Swapping side chains in a nanobody against the PhiH1 repressor

The target is the PhiH1 repressor from Halobacteriales, possibly just one domain of it: MRHSASWQNLWDDRILEIASLDDDGVVSVGDLSNHDLIRTSRSTVSRRCKKLAEHGLFRRVAEGVYVITDEGRGYLEGEYDVDQGIWLDQNQAEDGPTGPDAGTEEANGA

The starting nanobody, numbered sequentially along its chain: QVQLQESGGGLVQPGGSLRLSCAASGTISSFLIAGWYRQAPGKERELVASIFRAGDLIYAESVEGRFTISRDNVKNTLYLQMNSLKPEDTAMYYCRDYKTKSWGQGTQVTVSS

Backbone model:
């Protein structure tokens, strides 16, 4: 289950999913605005990419070019709570993680 | 490389139904983001329906309410249920996997009165 925040809209999840398919996690505003599945204006795409970067789900690497962050991927997997800006404690199940985690390791990129 | 094979096309009367299938083969997971496209004679290929990883759906306005996209991740198969078919739906139908950017060879759907 994804844990979204109120500032997100329909395009954010679609943009993040498309970025996650790229081997390096990279997308550009130009490519997104011409993407068959992103049927909105270039200005809307640009605004959403900037918003995703403001909240740590993207990182801007050049003008109009973004890479999805670990938090962005974590959000898509239901592991990062965008509303609270925290990694969800997965309670290191005895069989799941290979190492013991004596303390909570927080990977909050925000 | 993933290989995509469409099937289920055919000749049908207006108002009829068809179910298209697209089987994916290969070593990689398919249809995380996927779609159906169609191309009528003399026209550009157009998106008909798509499905996102979390199950979010997009439909072309011309097919909304009549067509349903779905997938079976166990069978690695993408589906398009087409109801209330119209002559305007006559086209070659293609599936696409957005991870590999692969296309199938197409299956013909003909709706004739």
């Amino acid at each position: 289950m994804r844990h979204s925040a109120s500032w997100q809209n329909l395009w954010d999840d679609r943009i993040l999913e498309i970025a996650s398919l790229d081997d390096d996690g990279v997308v550009s505003v130009g490519d997104l605005s011409n993407h068959d599945l992103i049927r909105t204006s270039r200005s809307t795409v640009s605004r959403r990419c900037k918003k995703l970067a403001e909240h740590g789900l993207f990182r801007r690497v050049a003008e109009g070019v973004y890479v999805i962050t670990d938090e962005g991927r974590g959000y898509l997997e239901g592991e990062y709570d965008v509303d609270q800006g925290i990694w969800l404690d997965q309670n290191q199940a005895e069989d799941g993680p290979t190492g013991p985690d004596a303390g909570t390791e927080e990977a909050n990129g925000a | 490389q993933v290989q995509l094979q469409e099937s289920g096309g055919g000749l049908v009367q207006p108002g009829g139904s068809l179910r298209l299938s697209c089987a994916a083969s290969g070593t990689i997971s398919s249809f995380l983001i996927a779609g159906w496209y169609r191309q009528a004679p003399g026209k550009e290929r157009e998106l008909v329906a798509s499905i996102f990883r979390a199950g979010d759906l997009i439909y072309a306005e011309s097919v909304e309410g009549r067509f349903t996209i779905s997938r079976d991740n166990v069978k690695n198969t993408l589906y398009l249920q087409m109801n209330s078919l119209k002559p305007e739906d006559t086209a070659m139908y293609y599936c696409r996997d957005y991870k590999t950017k692969s296309w199938g060879q197409g299956t013909q759907v003909t709706v004739s009165s």

Every structure and binding effect described here is predicted, and none has been measured.

The first round makes the swap D56T in CDR2, where the binder's Asp56 forms a salt bridge with the target's Arg14. Is the variant predicted to bind worse than the starting design? Yes, far worse, and no reliable complex emerges. Neutral threonine cannot pair charges with arginine, which suggests that the bridge is an anchor. The starting design remains the running best.

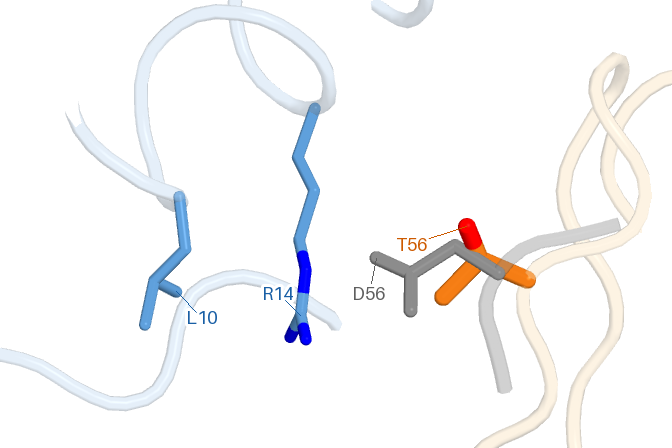
D56T near the target's Leu10 and Arg14, with the old side chain gray, the new one orange and target residues blue. Only one of the repeated predictions is pictured each time, with dashes for its possible hydrogen bonds; some don't hold up in repeat predictions, and the text doesn't count them.

In CDR3, the binder's Tyr98 rests against the target's His35 and Leu37. Is the Y98S variant predicted to be a stronger binder? No, it is much weaker, with no dependable placement on the target. Serine is probably too small and polar to cover the surface that the ring covered.

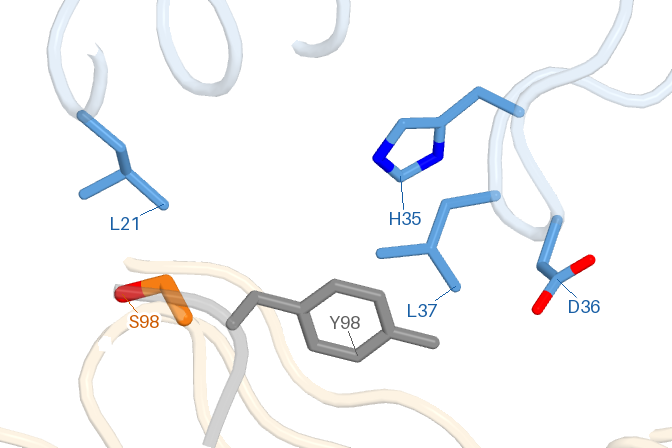
Y98S, overlaid on the earlier design's pose, near the target's Leu21, His35, Asp36 and Leu37.

Y98I replaces the same ring with a branched hydrocarbon. Would you expect it to loosen the binder's hold? Yes, the modelled hold loosens. Ile98 keeps the target's Leu37 but misses His35. The binder's Ile58 also leaves Leu37, and its Lys99 loses a hydrogen bond to the Leu21 backbone and a salt bridge to Asp23. Hydrophobicity seems to replace only part of what the ring offers.

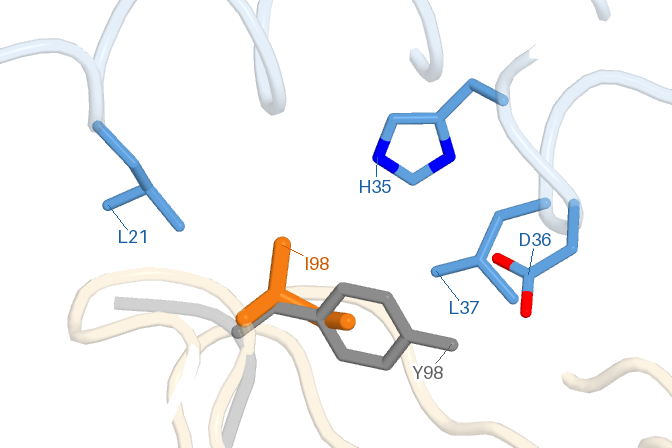
Y98I beside the target's Leu21, His35, Asp36 and Leu37.

A54S/Y98F removes the hydroxyl from that tyrosine and adds one to Ala54 in CDR2, whose backbone hydrogen-bonds to the target's Glu17. Would this be a gain or a loss for predicted binding? A gain, and the pair becomes the running best. Ser54 keeps the backbone bond and Phe98 still meets the target's His35 and Leu37, although the binder's Leu47 and Ile58 slip off Leu37 and its Phe52 off Ile18. The tyrosine hydroxyl appears dispensable, but the contacts do not explain the gain or say which swap supplies it.

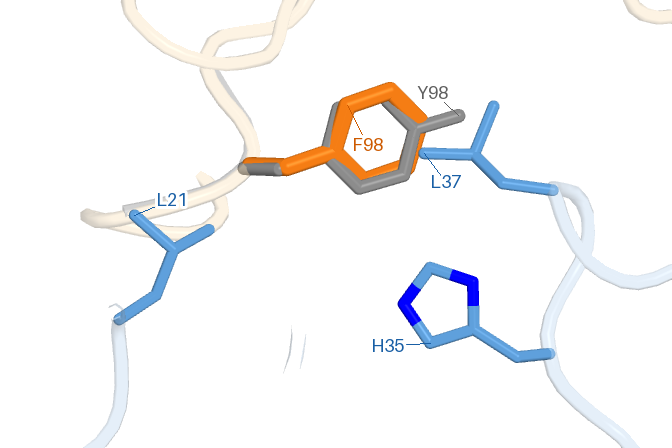
Y98F near the target's Leu21, His35 and Leu37, with the old binder overlaid on the new pose.

The binder's Phe52, in CDR2, lies against the target's Arg14, Glu17 and Leu37, while its Arg96, in CDR3, pairs with Asp36. Is the binder predicted to be worse after F52V/R96F than the running best? Yes, much worse, and its position becomes uncertain. Either the smaller side chain at 52 or the missing charge at 96 could be responsible.

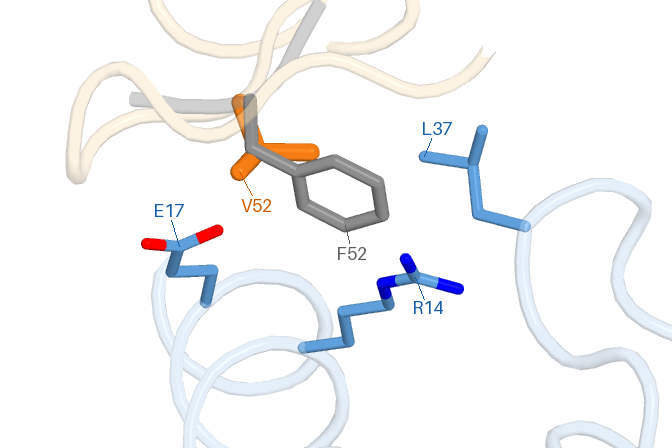
F52V beside the target's Arg14, Glu17 and Leu37.

F52R/K99R changes Phe52 again, along with Lys99 in CDR3, which touches the target's Leu21, hydrogen-bonds to its backbone and pairs with Asp23. Does this make a stronger binder in the prediction? No, a far weaker one that finds no convincing pose. Lysine to arginine preserves charge, so a positive charge at 52, beside the target's Arg14, is the likelier problem, though neither swap is tested alone.

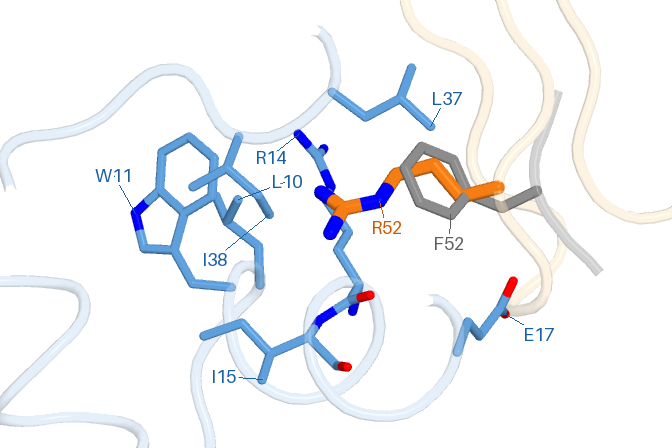
F52R, overlaid on the earlier design's pose, among target residues including Trp11, Arg14, Glu17 and Leu37.

S54G/I58E alters two CDR2 residues of the binder: Ser54, bonded through its backbone to the target's Glu17, and Ile58, which leans on Arg14. Would you expect the hold to loosen? No, the computed hold is about unchanged, and the running best stays. Glu58 forms a salt bridge with the target's Arg14, while Gly54 only grazes Arg2 and Glu17. The binder's Arg53 trades its backbone bond to Glu17 for a hydrogen bond to Ser20, and its Ile33 leaves Ile18. Gains and losses may simply cancel.

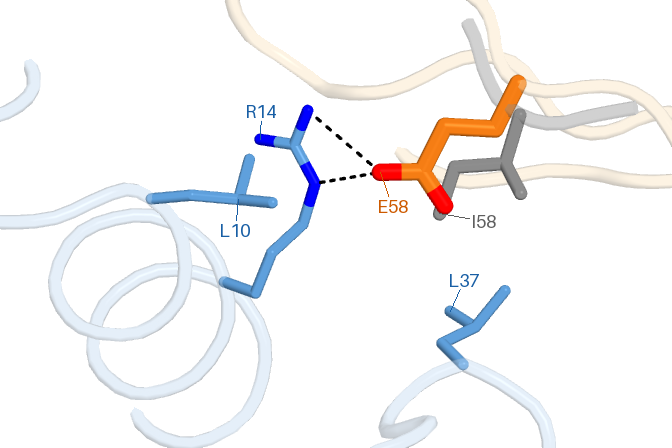
I58E near the target's Leu10, Arg14 and Leu37.

In CDR1, the binder's Ile33 sits against Glu17, Ile18 and Leu21 on a target helix. Arg53, in CDR2, contacts the target's Glu17, including through a backbone hydrogen bond, and pairs with Glu77. Would I33Y/R53H be a predicted gain or loss? A large loss, with no trustworthy arrangement of the two proteins. Tyrosine may be too bulky to lie against the helix, but its effect cannot be separated from the histidine's.

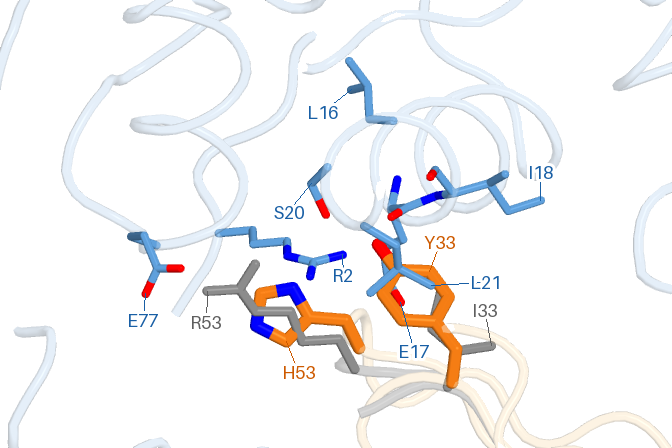
I33Y/R53H, overlaid on the earlier design's pose, near target residues including Glu17, Ile18, Leu21 and Glu77.

The binder's Ala34, in CDR1, has no lasting contact with the target. Is predicted binding worse after A34M? No, it is far better, and this variant becomes the running best. Met34 makes no steady target contact either, but the binder's Leu47 and Ile58 return to the target's Leu37. This position usually points into a nanobody's core, so methionine may fill space there and steady the binding face.

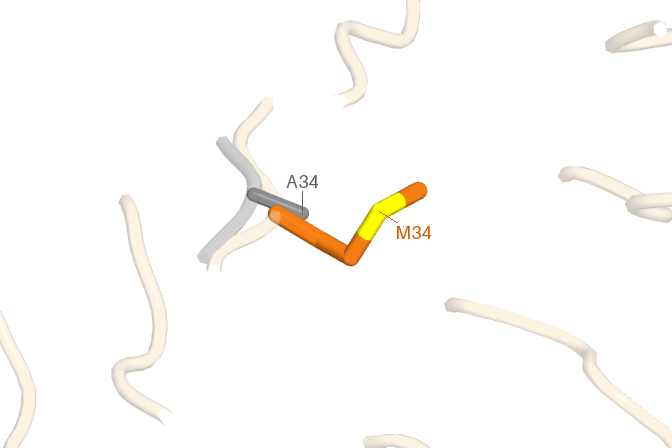
A34M, with no target residue near enough to be drawn.

In the running best, the binder's Ser54 makes both a backbone bond and a further hydrogen bond to the target's Glu17, and Tyr59, also in CDR2, has a backbone hydrogen bond with the target's Arg39. Is the S54D/Y59A variant expected to be a stronger binder? No, it is weaker. Asp54 keeps only the backbone bond and sits near the target's negative Asp13 and Glu17, while Ala59 hardly reaches Arg39. Charge repulsion and the lost bonds are both plausible causes.

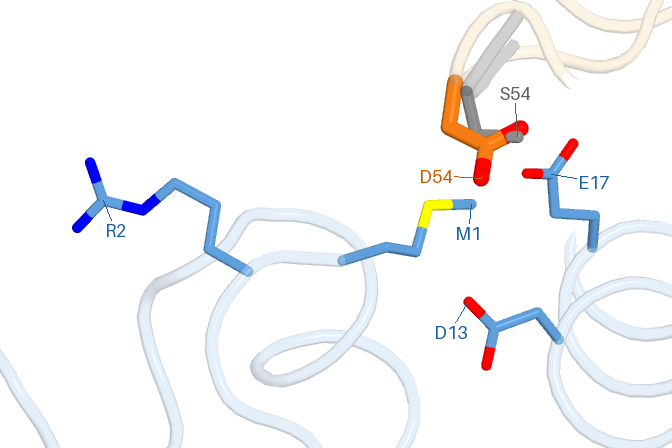
S54D near the target's Met1, Arg2, Asp13 and Glu17.

D56Y puts an aromatic residue in place of the binder's Asp56, the salt-bridge partner of the target's Arg14. Would you expect a looser hold? Yes, it is predicted to loosen greatly, even though Tyr56 lies against Arg14 and hydrogen-bonds to it. Threonine and tyrosine have each fared badly here on their own, which suggests that the negative charge is what counts.

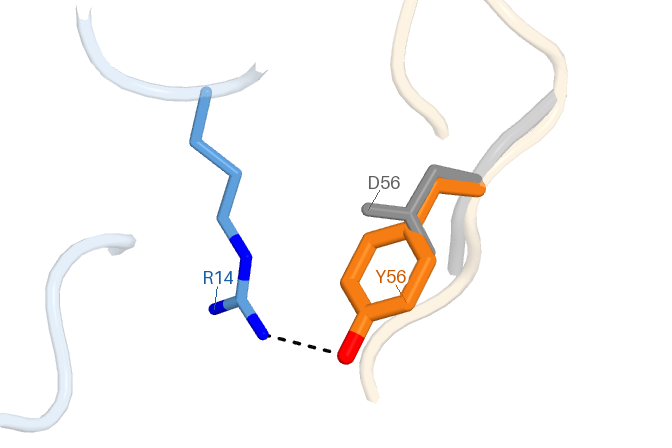
D56Y beside the target's Arg14.

F52W/D56P changes that same aspartate and the binder's Phe52, which spans the target's Arg14, Glu17 and Leu37. Is that a gain or a loss for modelled binding? A heavy loss, leaving no credible pose. Proline removes the charge and constrains the backbone, which could be enough to explain the result, so little is learned about tryptophan.

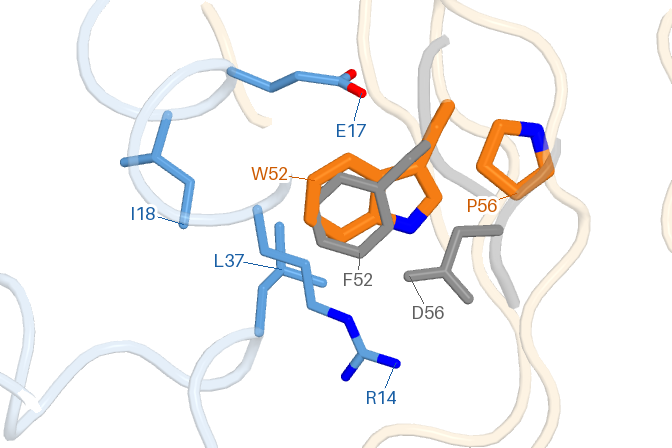
F52W/D56P near the target's Arg14, Glu17, Ile18 and Leu37.

S54L replaces the binder's Ser54, with its hydrogen bonds to the target's Glu17. Is the variant predicted to bind worse than the running best? Yes, it binds worse. Leu54 keeps the backbone bond and reaches the target's Arg2 and Leu76, but the other bond to Glu17 is gone. The added packing apparently does not make up for a small hydroxyl beside that carboxylate.

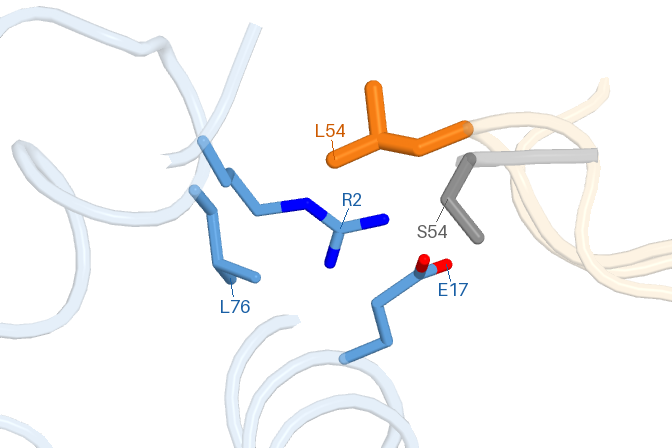
S54L near the target's Arg2, Glu17 and Leu76.

Y59E/F98Y changes the binder's Tyr59, bonded through the backbone to the target's Arg39, and Phe98, which covers His35 and Leu37. Does the prediction make this a stronger binder? No, a much weaker one. Tyr98 keeps both ring contacts, but Glu59 has no steady partner on the target. Both variants that replace Tyr59 lose ground, hinting that it supports the loop, though the restored hydroxyl at 98 may also carry a cost.

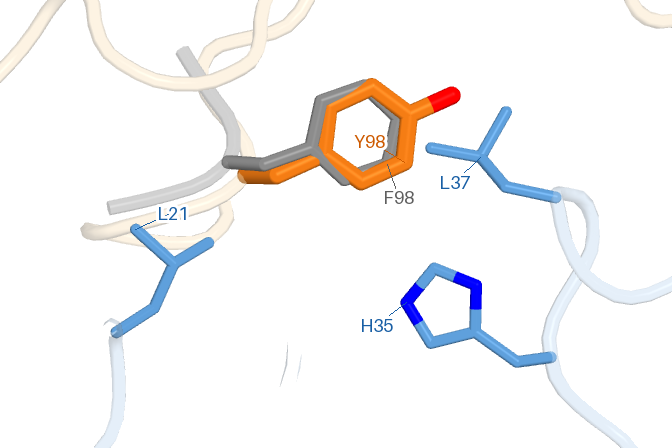
F98Y beside the target's Leu21, His35 and Leu37.

F52Y/S54R enlarges two binder residues that meet the target's Glu17: Phe52, which also touches Arg14 and Leu37, and the hydrogen-bonding Ser54. Would you expect this to loosen the hold? Yes, the computed hold loosens sharply, and the binder has no well-defined position. The added hydroxyl may not fit at 52, or the long arginine may crowd the loop and be repelled by the target's Arg2.

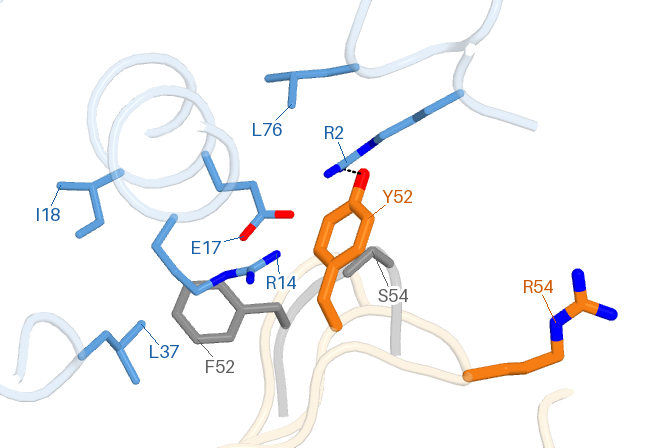
F52Y/S54R among target residues including Arg2, Arg14, Glu17 and Leu37.

I33P/F52Y combines the same Phe52 swap with a change to the binder's Ile33, which rests on the target's Glu17, Ile18 and Leu21. Would predicted binding gain or lose? It loses heavily, and no reliable complex forms. Proline could distort CDR1 and give up packing on the helix, while the tyrosine is again a suspect that has not been tested alone.

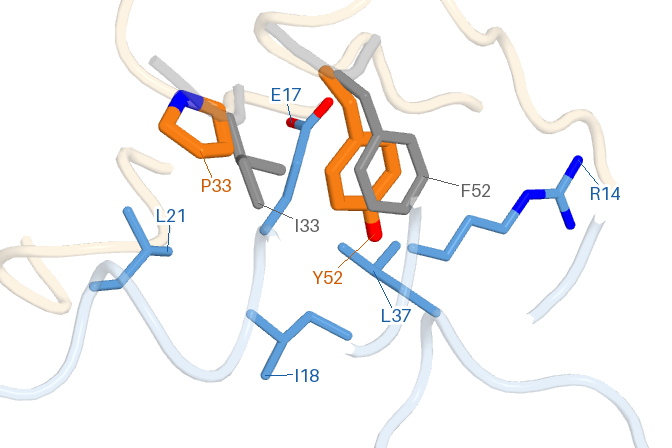
I33P/F52Y, overlaid on the earlier design's pose, near the target's Arg14, Glu17, Ile18, Leu21 and Leu37.

In CDR2, the binder's Arg53 has a backbone bond to the target's Glu17 and a salt bridge to Glu77, while Gly55 makes no steady contact. Is the binder predicted to be worse after R53I/G55D? No, it binds better and becomes the running best. Ile53 keeps the backbone bond and packs against Glu17, and Asp55 stays without a regular partner. The Glu77 bridge is apparently expendable. A less positive loop may suit the target's nearby Arg2, but neither swap can claim the credit alone.

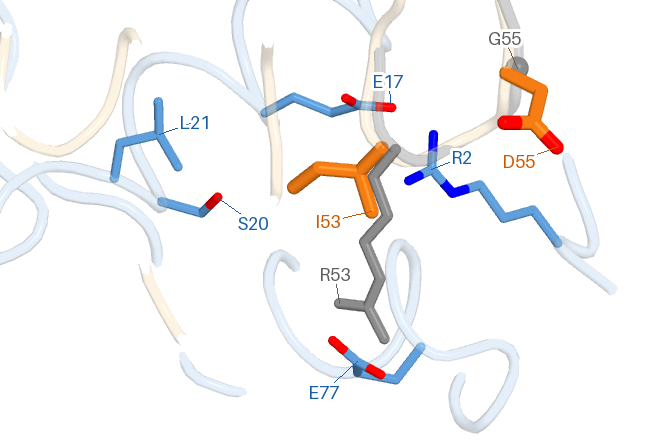
R53I/G55D near the target's Arg2, Glu17, Ser20, Leu21 and Glu77.

F52W/I53D changes the binder's new Ile53, set against the target's Glu17, and Phe52, which touches Arg14, Glu17 and Leu37. Is this variant expected to be a stronger binder? No, it is far weaker and cannot be placed with confidence. Aspartate would bring a like charge toward Glu17, and tryptophan may overfill the space at 52.

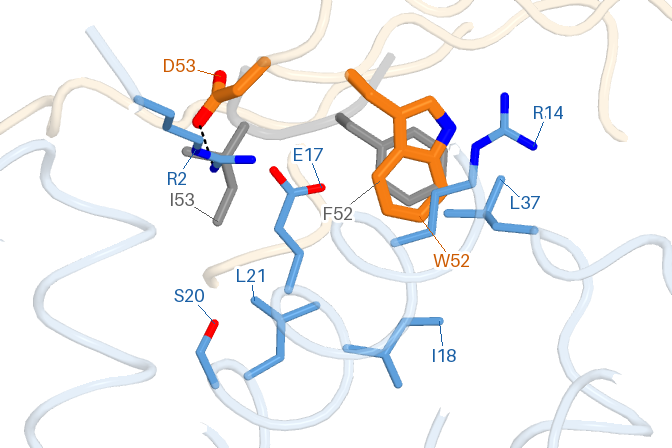
F52W/I53D among target residues including Arg14, Glu17, Leu21 and Leu37.

The binder's Phe31 in CDR1 and Thr100 in CDR3 have no consistent target contacts. Would you expect F31L/T100S to loosen the hold? No, the predicted hold is about the same, and the running best stays. Neither new residue engages the target steadily. The binder's Ile58 loses contact with the target's Arg39 and its Lys99 loses the bridge to Asp23, so those contacts may be secondary.

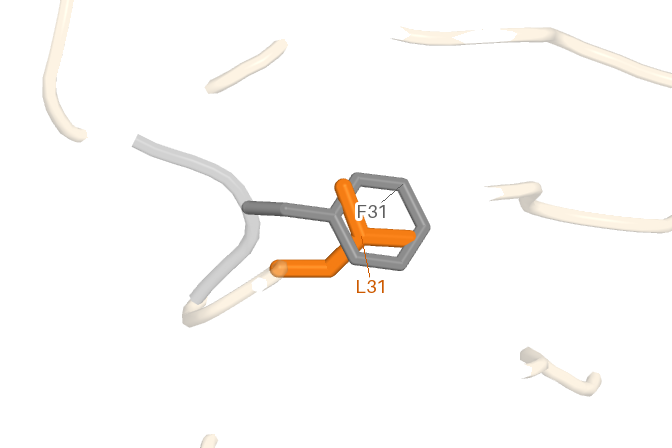
F31L, with no target residue close enough to be shown.

The best design overall carries A34M/R53I/A54S/G55D/Y98F and is predicted to bind far better than the start, through a confidently modelled interface: QVQLQESGGGLVQPGGSLRLSCAASGTISSFLIMGWYRQAPGKERELVASIFISDDLIYAESVEGRFTISRDNVKNTLYLQMNSLKPEDTAMYYCRDFKTKSWGQGTQVTVSS

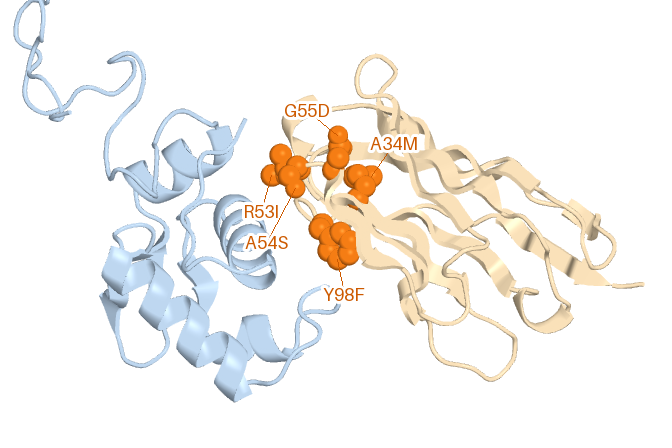
The final complex, with the target pale blue, the binder pale orange and the side chains that differ from the start as orange spheres.

The predictions favor a binder that grips the target's helix from Arg14 to Leu21 and the loop around Leu37. They call for a negative charge at binder position 56, facing Arg14, and an aromatic ring at 98, over His35 and Leu37. Phe52 and Ile33 supply packing on the helix and are best kept, since every variant changing either does far worse, although always with a second swap. Against the target's Glu17, the favored design uses backbone bonds from 53 and 54, with isoleucine and a small serine as the side chains, and it has aspartate at 55. Behind the interface, methionine at 34 gives the clearest gain from a single swap.

Around these positions, the binder's Leu47 and Ile58 cover the target's Leu37, its Tyr37 hydrogen-bonds to Asp36, and its Leu32 and Lys99 meet Leu21, with Lys99 also pairing with Asp23. The predictions argue against a neutral residue at 56, a small or non-aromatic one at 98 and a bulky one at 54. Less certainly, they also disfavor replacing Tyr59 or placing an acid at 53 or 54, next to the target's Glu17.